# Designing a small binder against a response regulator

A phenylalanine lies on a helix of the target, with an arginine about a turn away on either side. This patch of aromatic surface and positive charge belongs to a response regulator transcription factor from Actinomycetota, possibly just one domain of it. The binder is a 63-residue miniprotein that meets it with two helices. All structures and outcomes here come from a model, so they are plausible predictions that no experiment has checked.

Target sequence: MWILLIEDEPRIRAFIARGLGAEGFTVDERDDGQLGLRRALEVEYDLVVLDVHLPSLDGLSVLRVLSRQRPQLPVLILSGRSDLRTRLAAFSLGACDYLEKPFAFDELVARVRKHARRRAEPALQGSLL

Starting binder: MRLSARNMARARELIDIGYEYLYELAQRRGRRNGLSEAEVERRFARAFSRFLRELYARFERAQ

Computed backbone of the complex, before any changes:
């Protein structure tokens, strides 16, 4: 399964990519909102992990474009904000889930597995060996 | 969580130190216990995420 990770903090990006890689995901990384958005529109990912706080183009702005142009692409929001306004904004814009930073790694993995869509199709269930 | 600019600079330094330390520790323990590379990486990710939660809680209490 192919994941796009959009996160500007180098160590946070590295730990997420390494951990998800160890769980069997293929992870593509971007550290910028505009570059991340461009990549998500060019390549068919199974899920996007998207930080709200990004340079150049913030994560909610990225989410707004993706939900319009890729409505079938699940987007998991990461946020350092715990306020209800940010959470409601993310879901109103079409996020499939929201995870507050800092998070437990196993919780991130569980949400990524839940929402990644490629292997969920019933016609392919028997071939997931 | 949102930290002041000064607190962000301090948090980043501690994050860098913790990242290197916890990864080295996970690798050392993995060698001692014969763990696969994937299991070492999983253990590192768990330990580092726990470290981040503890670190951010400390900065939150200091505010």
């Amino acid at each position: 399964m192919w994941i796009l990770l959009i996160e500007d903090e180098p160590r946070i990006r590295a730990f997420i990519a390494r951990g998800l890689g160890a769980e069997g995901f293929t992870v593509d990384e971007r550290d910028d909102g505009q570059l991340g958005l461009r990549r998500a529109l060019e390549v068919e990912y199974d899920l996007v992990v998207l930080d709200v706080h990004l340079p150049s183009l913030d994560g909610l702005s990225v989410l707004r474009v993706l939900s319009r142009q890729r409505p079938q692409l699940p987007v998991l929001i990461l946020s350092g904000r715990s306020d209800l306004r940010t959470r409601l904004a993310a879901f109103s814009l079409g996020a499939c889930d929201y995870l507050e930073k800092p998070f437990a790694f196993d919780e991130l993995v569980a949400r990524v597995r839940k929402h990644a869509r490629r292997r969920a199709e019933p016609a392919l269930q028997g071939s997931l060996l | 969580m949102r930290l002041s600019a000064r607190n962000m600079a301090r948090a980043r330094e501690l994050i860098d130190i913790g990242y290197e330390y916890l990864y080295e520790l996970a690798q050392r323990r993995g060698r001692r216990n014969g763990l696969s590379e994937a299991e070492v990486e999983r253990r590192f990710a768990r330990a580092f995420s726990r470290f981040l939660r503890e670190l951010y809680a400390r900065f939150e209490r200091a505010q």

The first binder helix faces the target's R11, F15 and R18. The second runs past the target's A22 and E23, across F15, and along P102 to D106. Substitutions are always in the binder, and each mutant is compared with its parent, the best design so far.

## Mutant 1

What happens when M8E, Y19K and E20R in the first helix join A38G in the second?

The mutant comes out far behind in the prediction, with no reliable pose. In the parent, Y19 lies against the target's R11, A14 and F15 and hydrogen-bonds to R18, while E20 forms a salt bridge with R11. Putting positive charges beside those arginines probably causes repulsion, though the four substitutions cannot be judged separately.

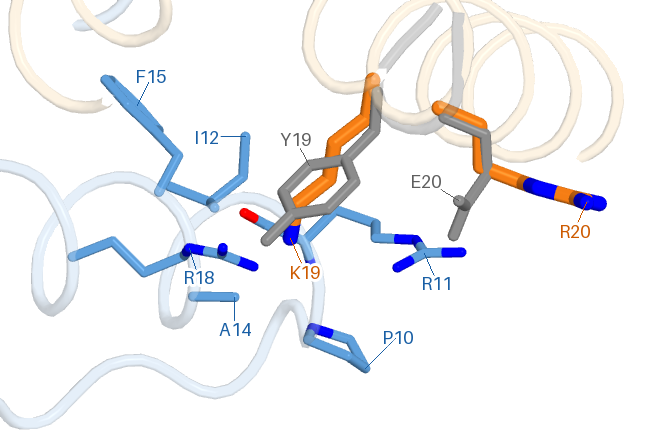
Y19K and E20R on the parent's pose near target R11, F15 and R18, with old side chains gray, new ones orange and target residues blue. Here and below, any dashes link polar atoms that lie close in one sampled model; only those that persist from model to model count as bonds in the text.

## Mutant 2

How does F48T, midway along the second helix, fare alone?

It is strongly disfavored by the calculation, which no longer places the binder with confidence. The binder's F48 rests against the target's F15. Threonine is much smaller, partly polar and less suited to a helix, so it probably cannot replace that ring's packing.

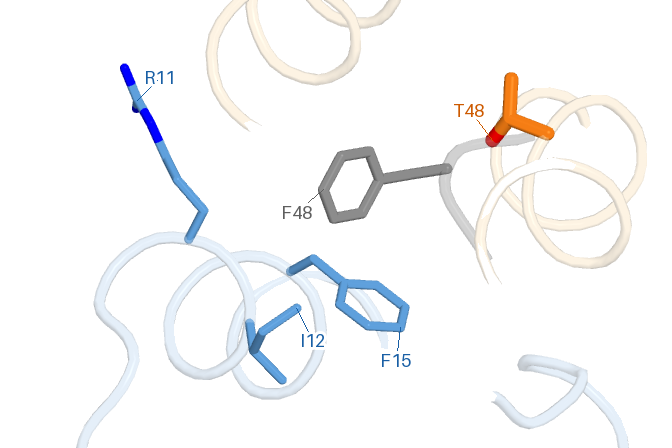
F48T on the parent's pose, with target R11, I12 and F15.

## Mutant 3

What follows from R46V and R53G, both in the second helix?

The pair is expected to hurt. R46 loses its salt bridge to the target's D106, and valine only grazes F105 and D106. R53 lies along the target's P102 and F103, whereas glycine hardly reaches P102. Lost charge pairing, lost packing and glycine's tendency to loosen helices could each contribute.

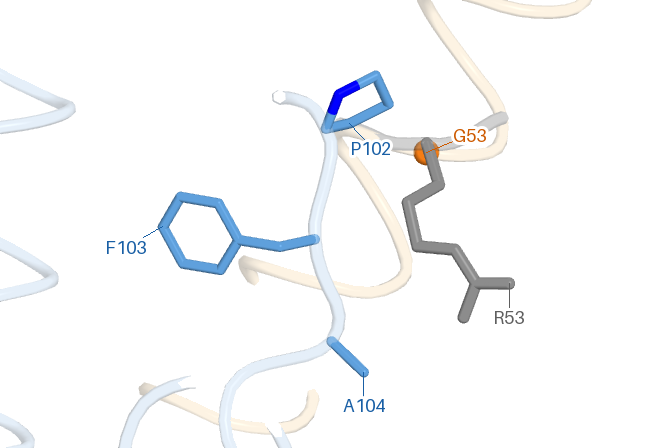
R53G beside target P102, F103 and A104.

## Mutant 4

Where do D16E, E41R, R42N and F48L leave the design?

They bring a large predicted loss and an uncertain pose. The parent's D16, E41 and R42 form salt bridges with the target's R11, R18 and E23, respectively. E41R turns attraction into likely repulsion, R42N removes a charge, and F48L takes away the ring next to target F15. Several causes are plausible.

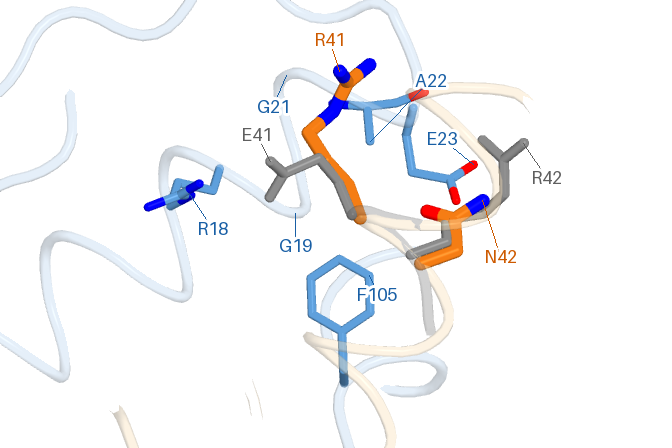
R42N and E41R on the parent's pose, near target R18, A22 and E23.

## Mutant 5

What is the effect of E41T, A45W, F48D and R53F, all on the second helix?

This mutant scores far below the parent and has no dependable pose. The small A45 fits against the target's F105, where tryptophan may be too bulky. F48D puts a charge by the nonpolar target F15, and E41T gives up the salt bridge to R18. Any effect of R53F near target P102 is masked.

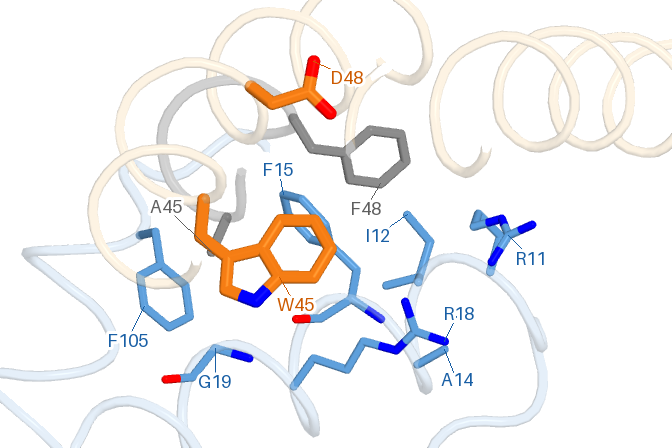
A45W and F48D with target residues including F15 and F105.

## Mutant 6

What does E41D do by shortening one acidic side chain?

It comes out ahead in the prediction and becomes the parent. Aspartate still packs against the target's R18, although the salt bridge is absent from this model. New packing appears between binder E20 and target R11, binder A38 and target A22, and binder F44 and target R18. The shorter side chain may let the helices settle closer.

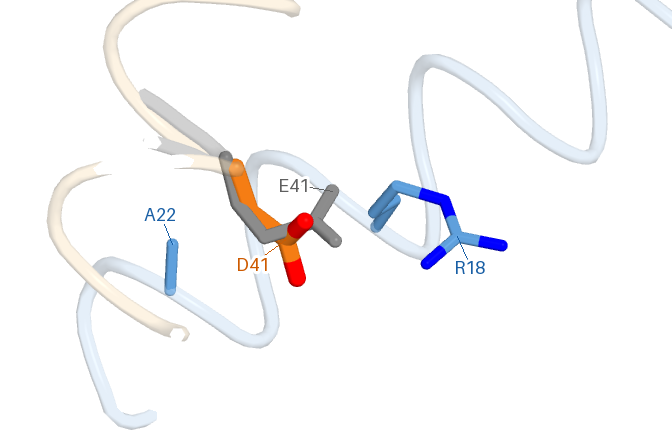
E41D beside target R18 and A22.

## Mutant 7

How does the new parent respond to M1Q, D16E, Y23R and L52K?

The calculation disfavors them heavily and finds no convincing pose. Y23R replaces a hydrogen-bond partner of the target's R18 with a like charge. L52K brings a charge to the nonpolar target I12 and F15. Both look costly, but M1Q also alters a residue touching target G80 and P102, and D16E lengthens a partner of R11.

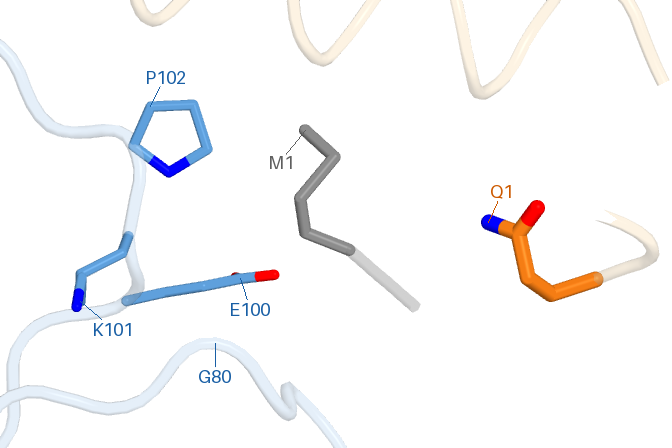
M1Q on the parent's pose, near target G80, K101 and P102.

## Mutant 8

What comes of pairing Y19F in the first helix with R42D in the second?

The result is a large predicted loss, with the binder's placement left uncertain. Phenylalanine lacks the hydroxyl that Y19 offers the target's R18. R42 hydrogen-bonds to the backbone of target A22 and pairs with E23, so aspartate there would set acid against acid. The reversal seems the harsher change, but neither is tested alone.

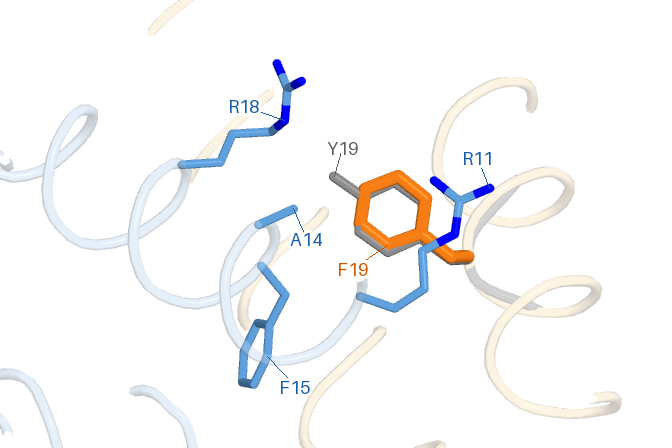
Y19F on the parent's pose, with target R11, A14, F15 and R18.

## Mutant 9

How do the neighboring substitutions L52I and R53I perform?

The calculation favors them, and both are carried forward. I53 keeps the arginine's packing on the target's P102, F103 and A104, suggesting that this stretch needs nonpolar surface more than charge. Position 52 trades firm contact with target I12 and F15 for a light touch on I12 and P102. The contacts alone do not explain the gain.

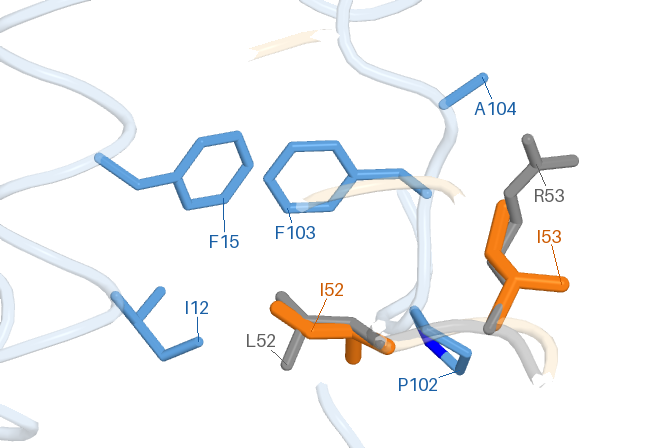
R53I and L52I with target I12, F15 and P102 to A104.

## Mutant 10

What does F51W, a larger ring on the second helix, change?

The mutant scores about level with the parent, which stays. Neither ring makes lasting contact with the target, which probably explains the tolerance. The binder's I15 stops packing on target R11 at no evident cost.

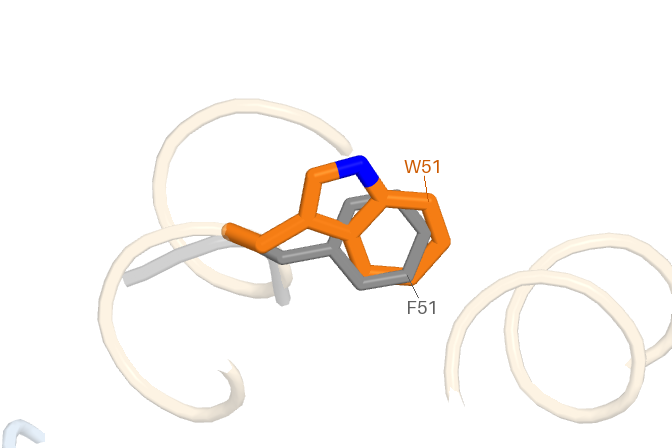
F51W, with no target residue close enough to draw.

## Mutant 11

What about R2E and E60A, near opposite ends of the binder?

The prediction is essentially unchanged, and neither is kept. E2 gains a salt bridge with the target's R81, binder R12 packs on target E9, and position 60 stays clear of the interface. A salt bridge on a flexible end may be worth little, since water competes for both charges.

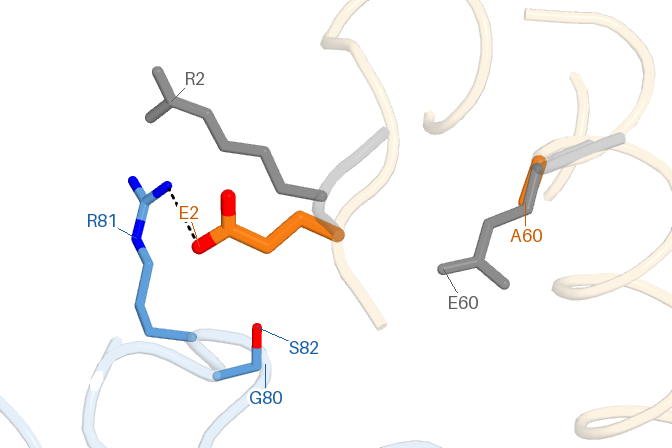
R2E and E60A, with target G80, R81 and S82.

## Mutant 12

How does R2E fare alongside M8E, F59L and A62E?

This combination is a predicted gain, and all four enter the parent. E2 only brushes the target's R81, the other three make no lasting target contact, and binder I15 loses its packing on target R11. These contacts do not account for the result. Added negative charge might suit the target's arginines, or the binder's own fold might benefit.

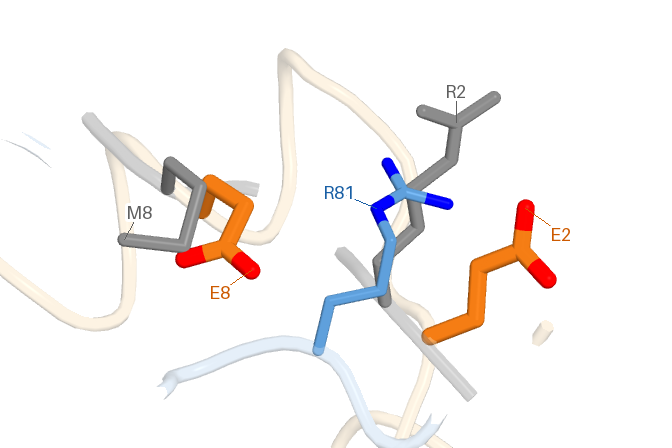
R2E and M8E, with target R81.

## Mutant 13

What happens with F44V and F48H, a turn apart on the second helix?

The mutant falls far behind in the prediction and lacks a trustworthy pose. Both of the parent's rings press on the target's F15, and F44 also meets R18. Valine is smaller and histidine more polar, so the pair probably breaks up this aromatic cluster.

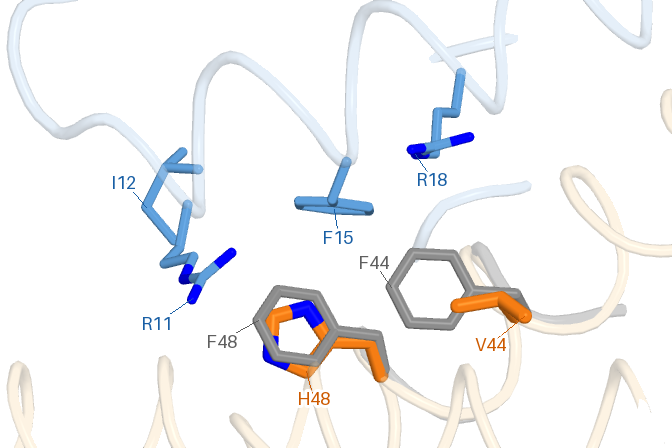
F44V and F48H on the parent's pose, near target F15 and R18.

## Mutant 14

What is the outcome of D16N together with F48D?

They are expected to hurt badly, and no pose is well supported. Asparagine cannot keep D16's salt bridge to the target's R11, and aspartate is a poor neighbor for target F15. Since replacing F48 alone is so costly in mutant 2, this result says little about D16.

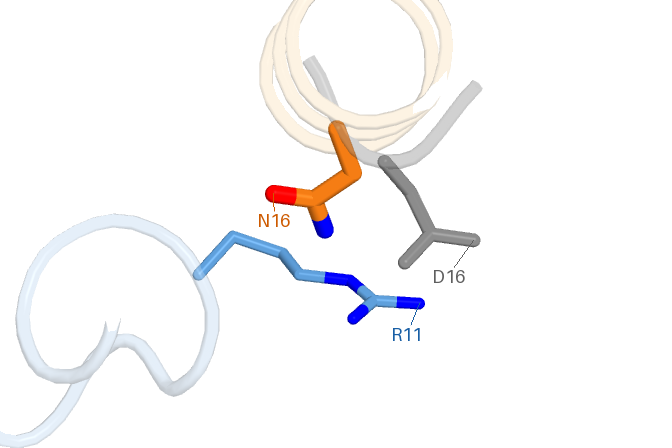
D16N on the parent's pose, beside target R11.

## Mutant 15

How do R12N, F44I, S49E and I52L work out together?

They score far below the parent, leaving the pose unresolved. The binder's S49 nestles among target F15, A104 and F105 and hydrogen-bonds to the F105 backbone. Glutamate probably fits poorly there, and F44I removes a ring from target F15 and R18. Binder R12 hardly touches the target, and I52L restores the starting residue, making those less likely causes.

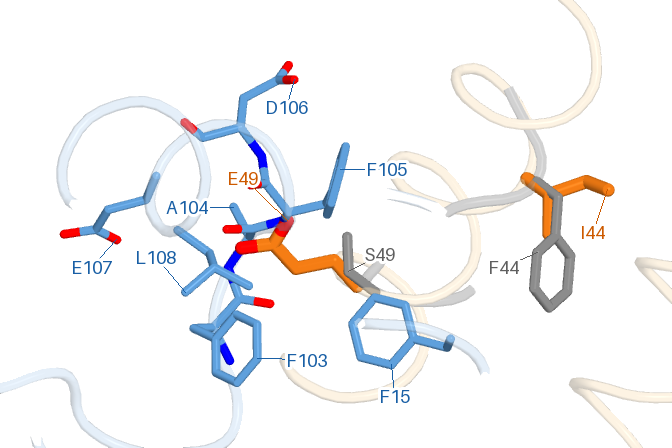
S49E and F44I on the parent's pose, near target F15 and F103 to L108.

## Mutant 16

What results from I15V, E20L, Y23K and D41E?

The prediction shows a large loss. K23 puts a positive charge near the target's R18 in place of tyrosine's hydrogen bond and packing, and binder F44 loses contact with that arginine. L20 still touches target R11 but cannot form a salt bridge, while V15 remains marginal. Both D41 in this parent and E41 pair with R18, though the reversal undoes the substitution favored in mutant 6. Repulsion from K23 is a likely contributor.

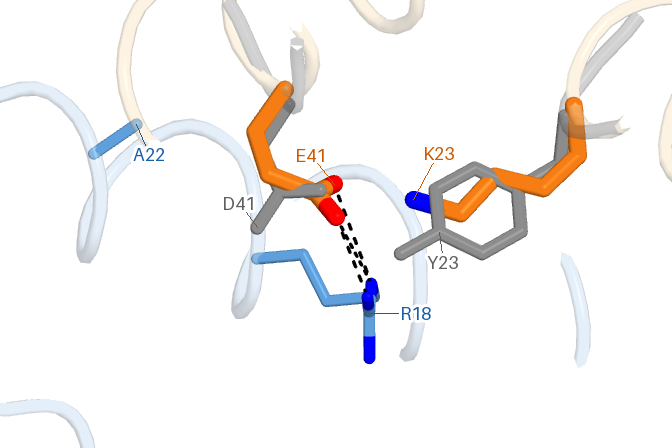
D41E and Y23K beside target R18 and A22.

## Mutant 17

Where do A38S, D41N, A45M and S49N on the second helix lead?

The calculation strongly disfavors the mutant and settles on no clear pose. The parent's A38 sits against target A22, while A45 and S49 both fit against F15 and F105. Larger side chains may push the helix away. D41N also removes the charge that pairs with target R18, so crowding is only one possible cause.

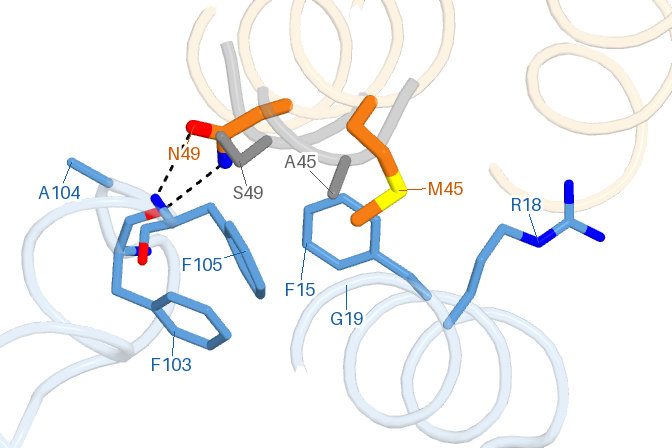
S49N and A45M near target F15, A104 and F105.

## Mutant 18

What does F44R do by itself?

It comes out far behind in the prediction. A ring that packs on the target's F15 and R18 gives way to a positive charge close to R18. The binder's Y19 and Y23 both lose their hydrogen bonds to that arginine, and Y19 leaves F15. New contact between binder F48 and target R11 does not compensate. Repulsion and lost packing probably unsettle the whole neighborhood.

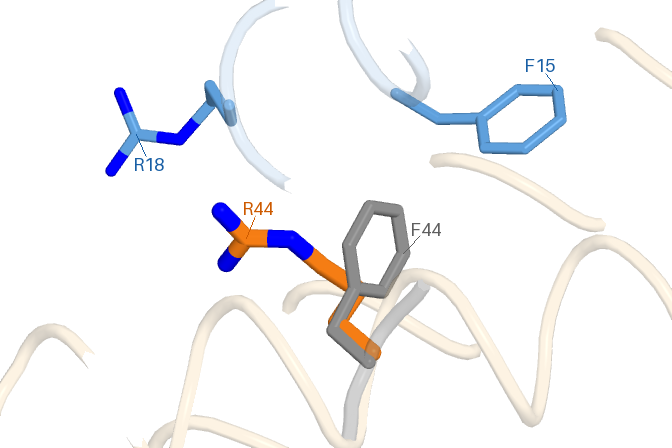
F44R beside target F15 and R18.

## Mutant 19

How does E20I in the first helix compare with the parent?

It makes no real difference to the prediction, and the parent stays. Isoleucine keeps the packing on the target's R11 but gives up the salt bridge. That charge pair appears dispensable, perhaps because D16 also pairs with R11. This suggests that E20L is not the main problem in mutant 16.

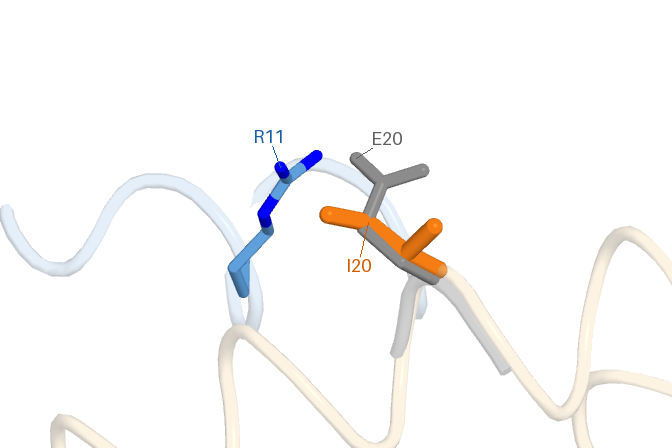
E20I beside target R11.

## The best design

Mutant 12 is the best overall, carrying R2E, M8E, E41D, L52I, R53I, F59L and A62E. It scores far above the starting binder, and its interface is modelled with confidence.

Final binder: MELSARNEARARELIDIGYEYLYELAQRRGRRNGLSEAEVDRRFARAFSRFIIELYARLEREQ

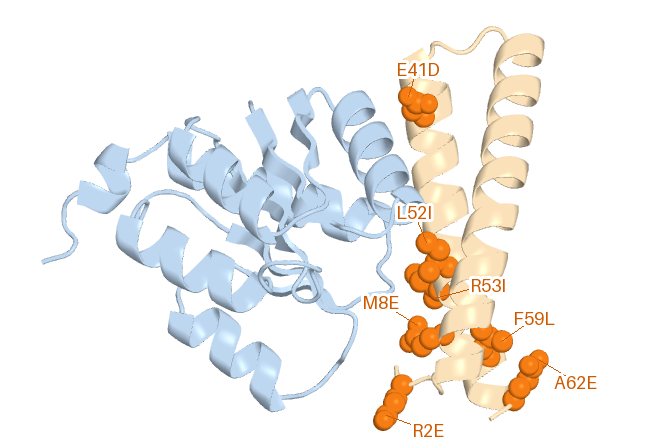
The final complex, with the target pale blue, the binder pale orange and side chains that differ from the start as orange spheres.

## What this target wants

The predictions favor aromatic packing around the target's F15. Binder F44 and F48 have the clearest support, since a single substitution at either brings a large predicted loss. Around the target's R18, they favor a short acid at binder position 41 and designs that retain the hydrogen-bonding Y19 and Y23.

Along the second helix, the favored designs keep small residues at 38, 45 and 49, arginines at 42 and 46 for the target's E23 and D106, and nonpolar surface from I52, I53 and Y56 against P102 and its neighbors. They also keep D16 opposite target R11. These preferences are less certain, because the positions change only in groups or, for Y56, not at all. Binder positions 20 and 51 appear more forgiving.

The predictions argue against positive charge near the target's R11 and R18, acid facing E23, small or polar replacements for the rings on F15, and added bulk where the second helix passes close to F105.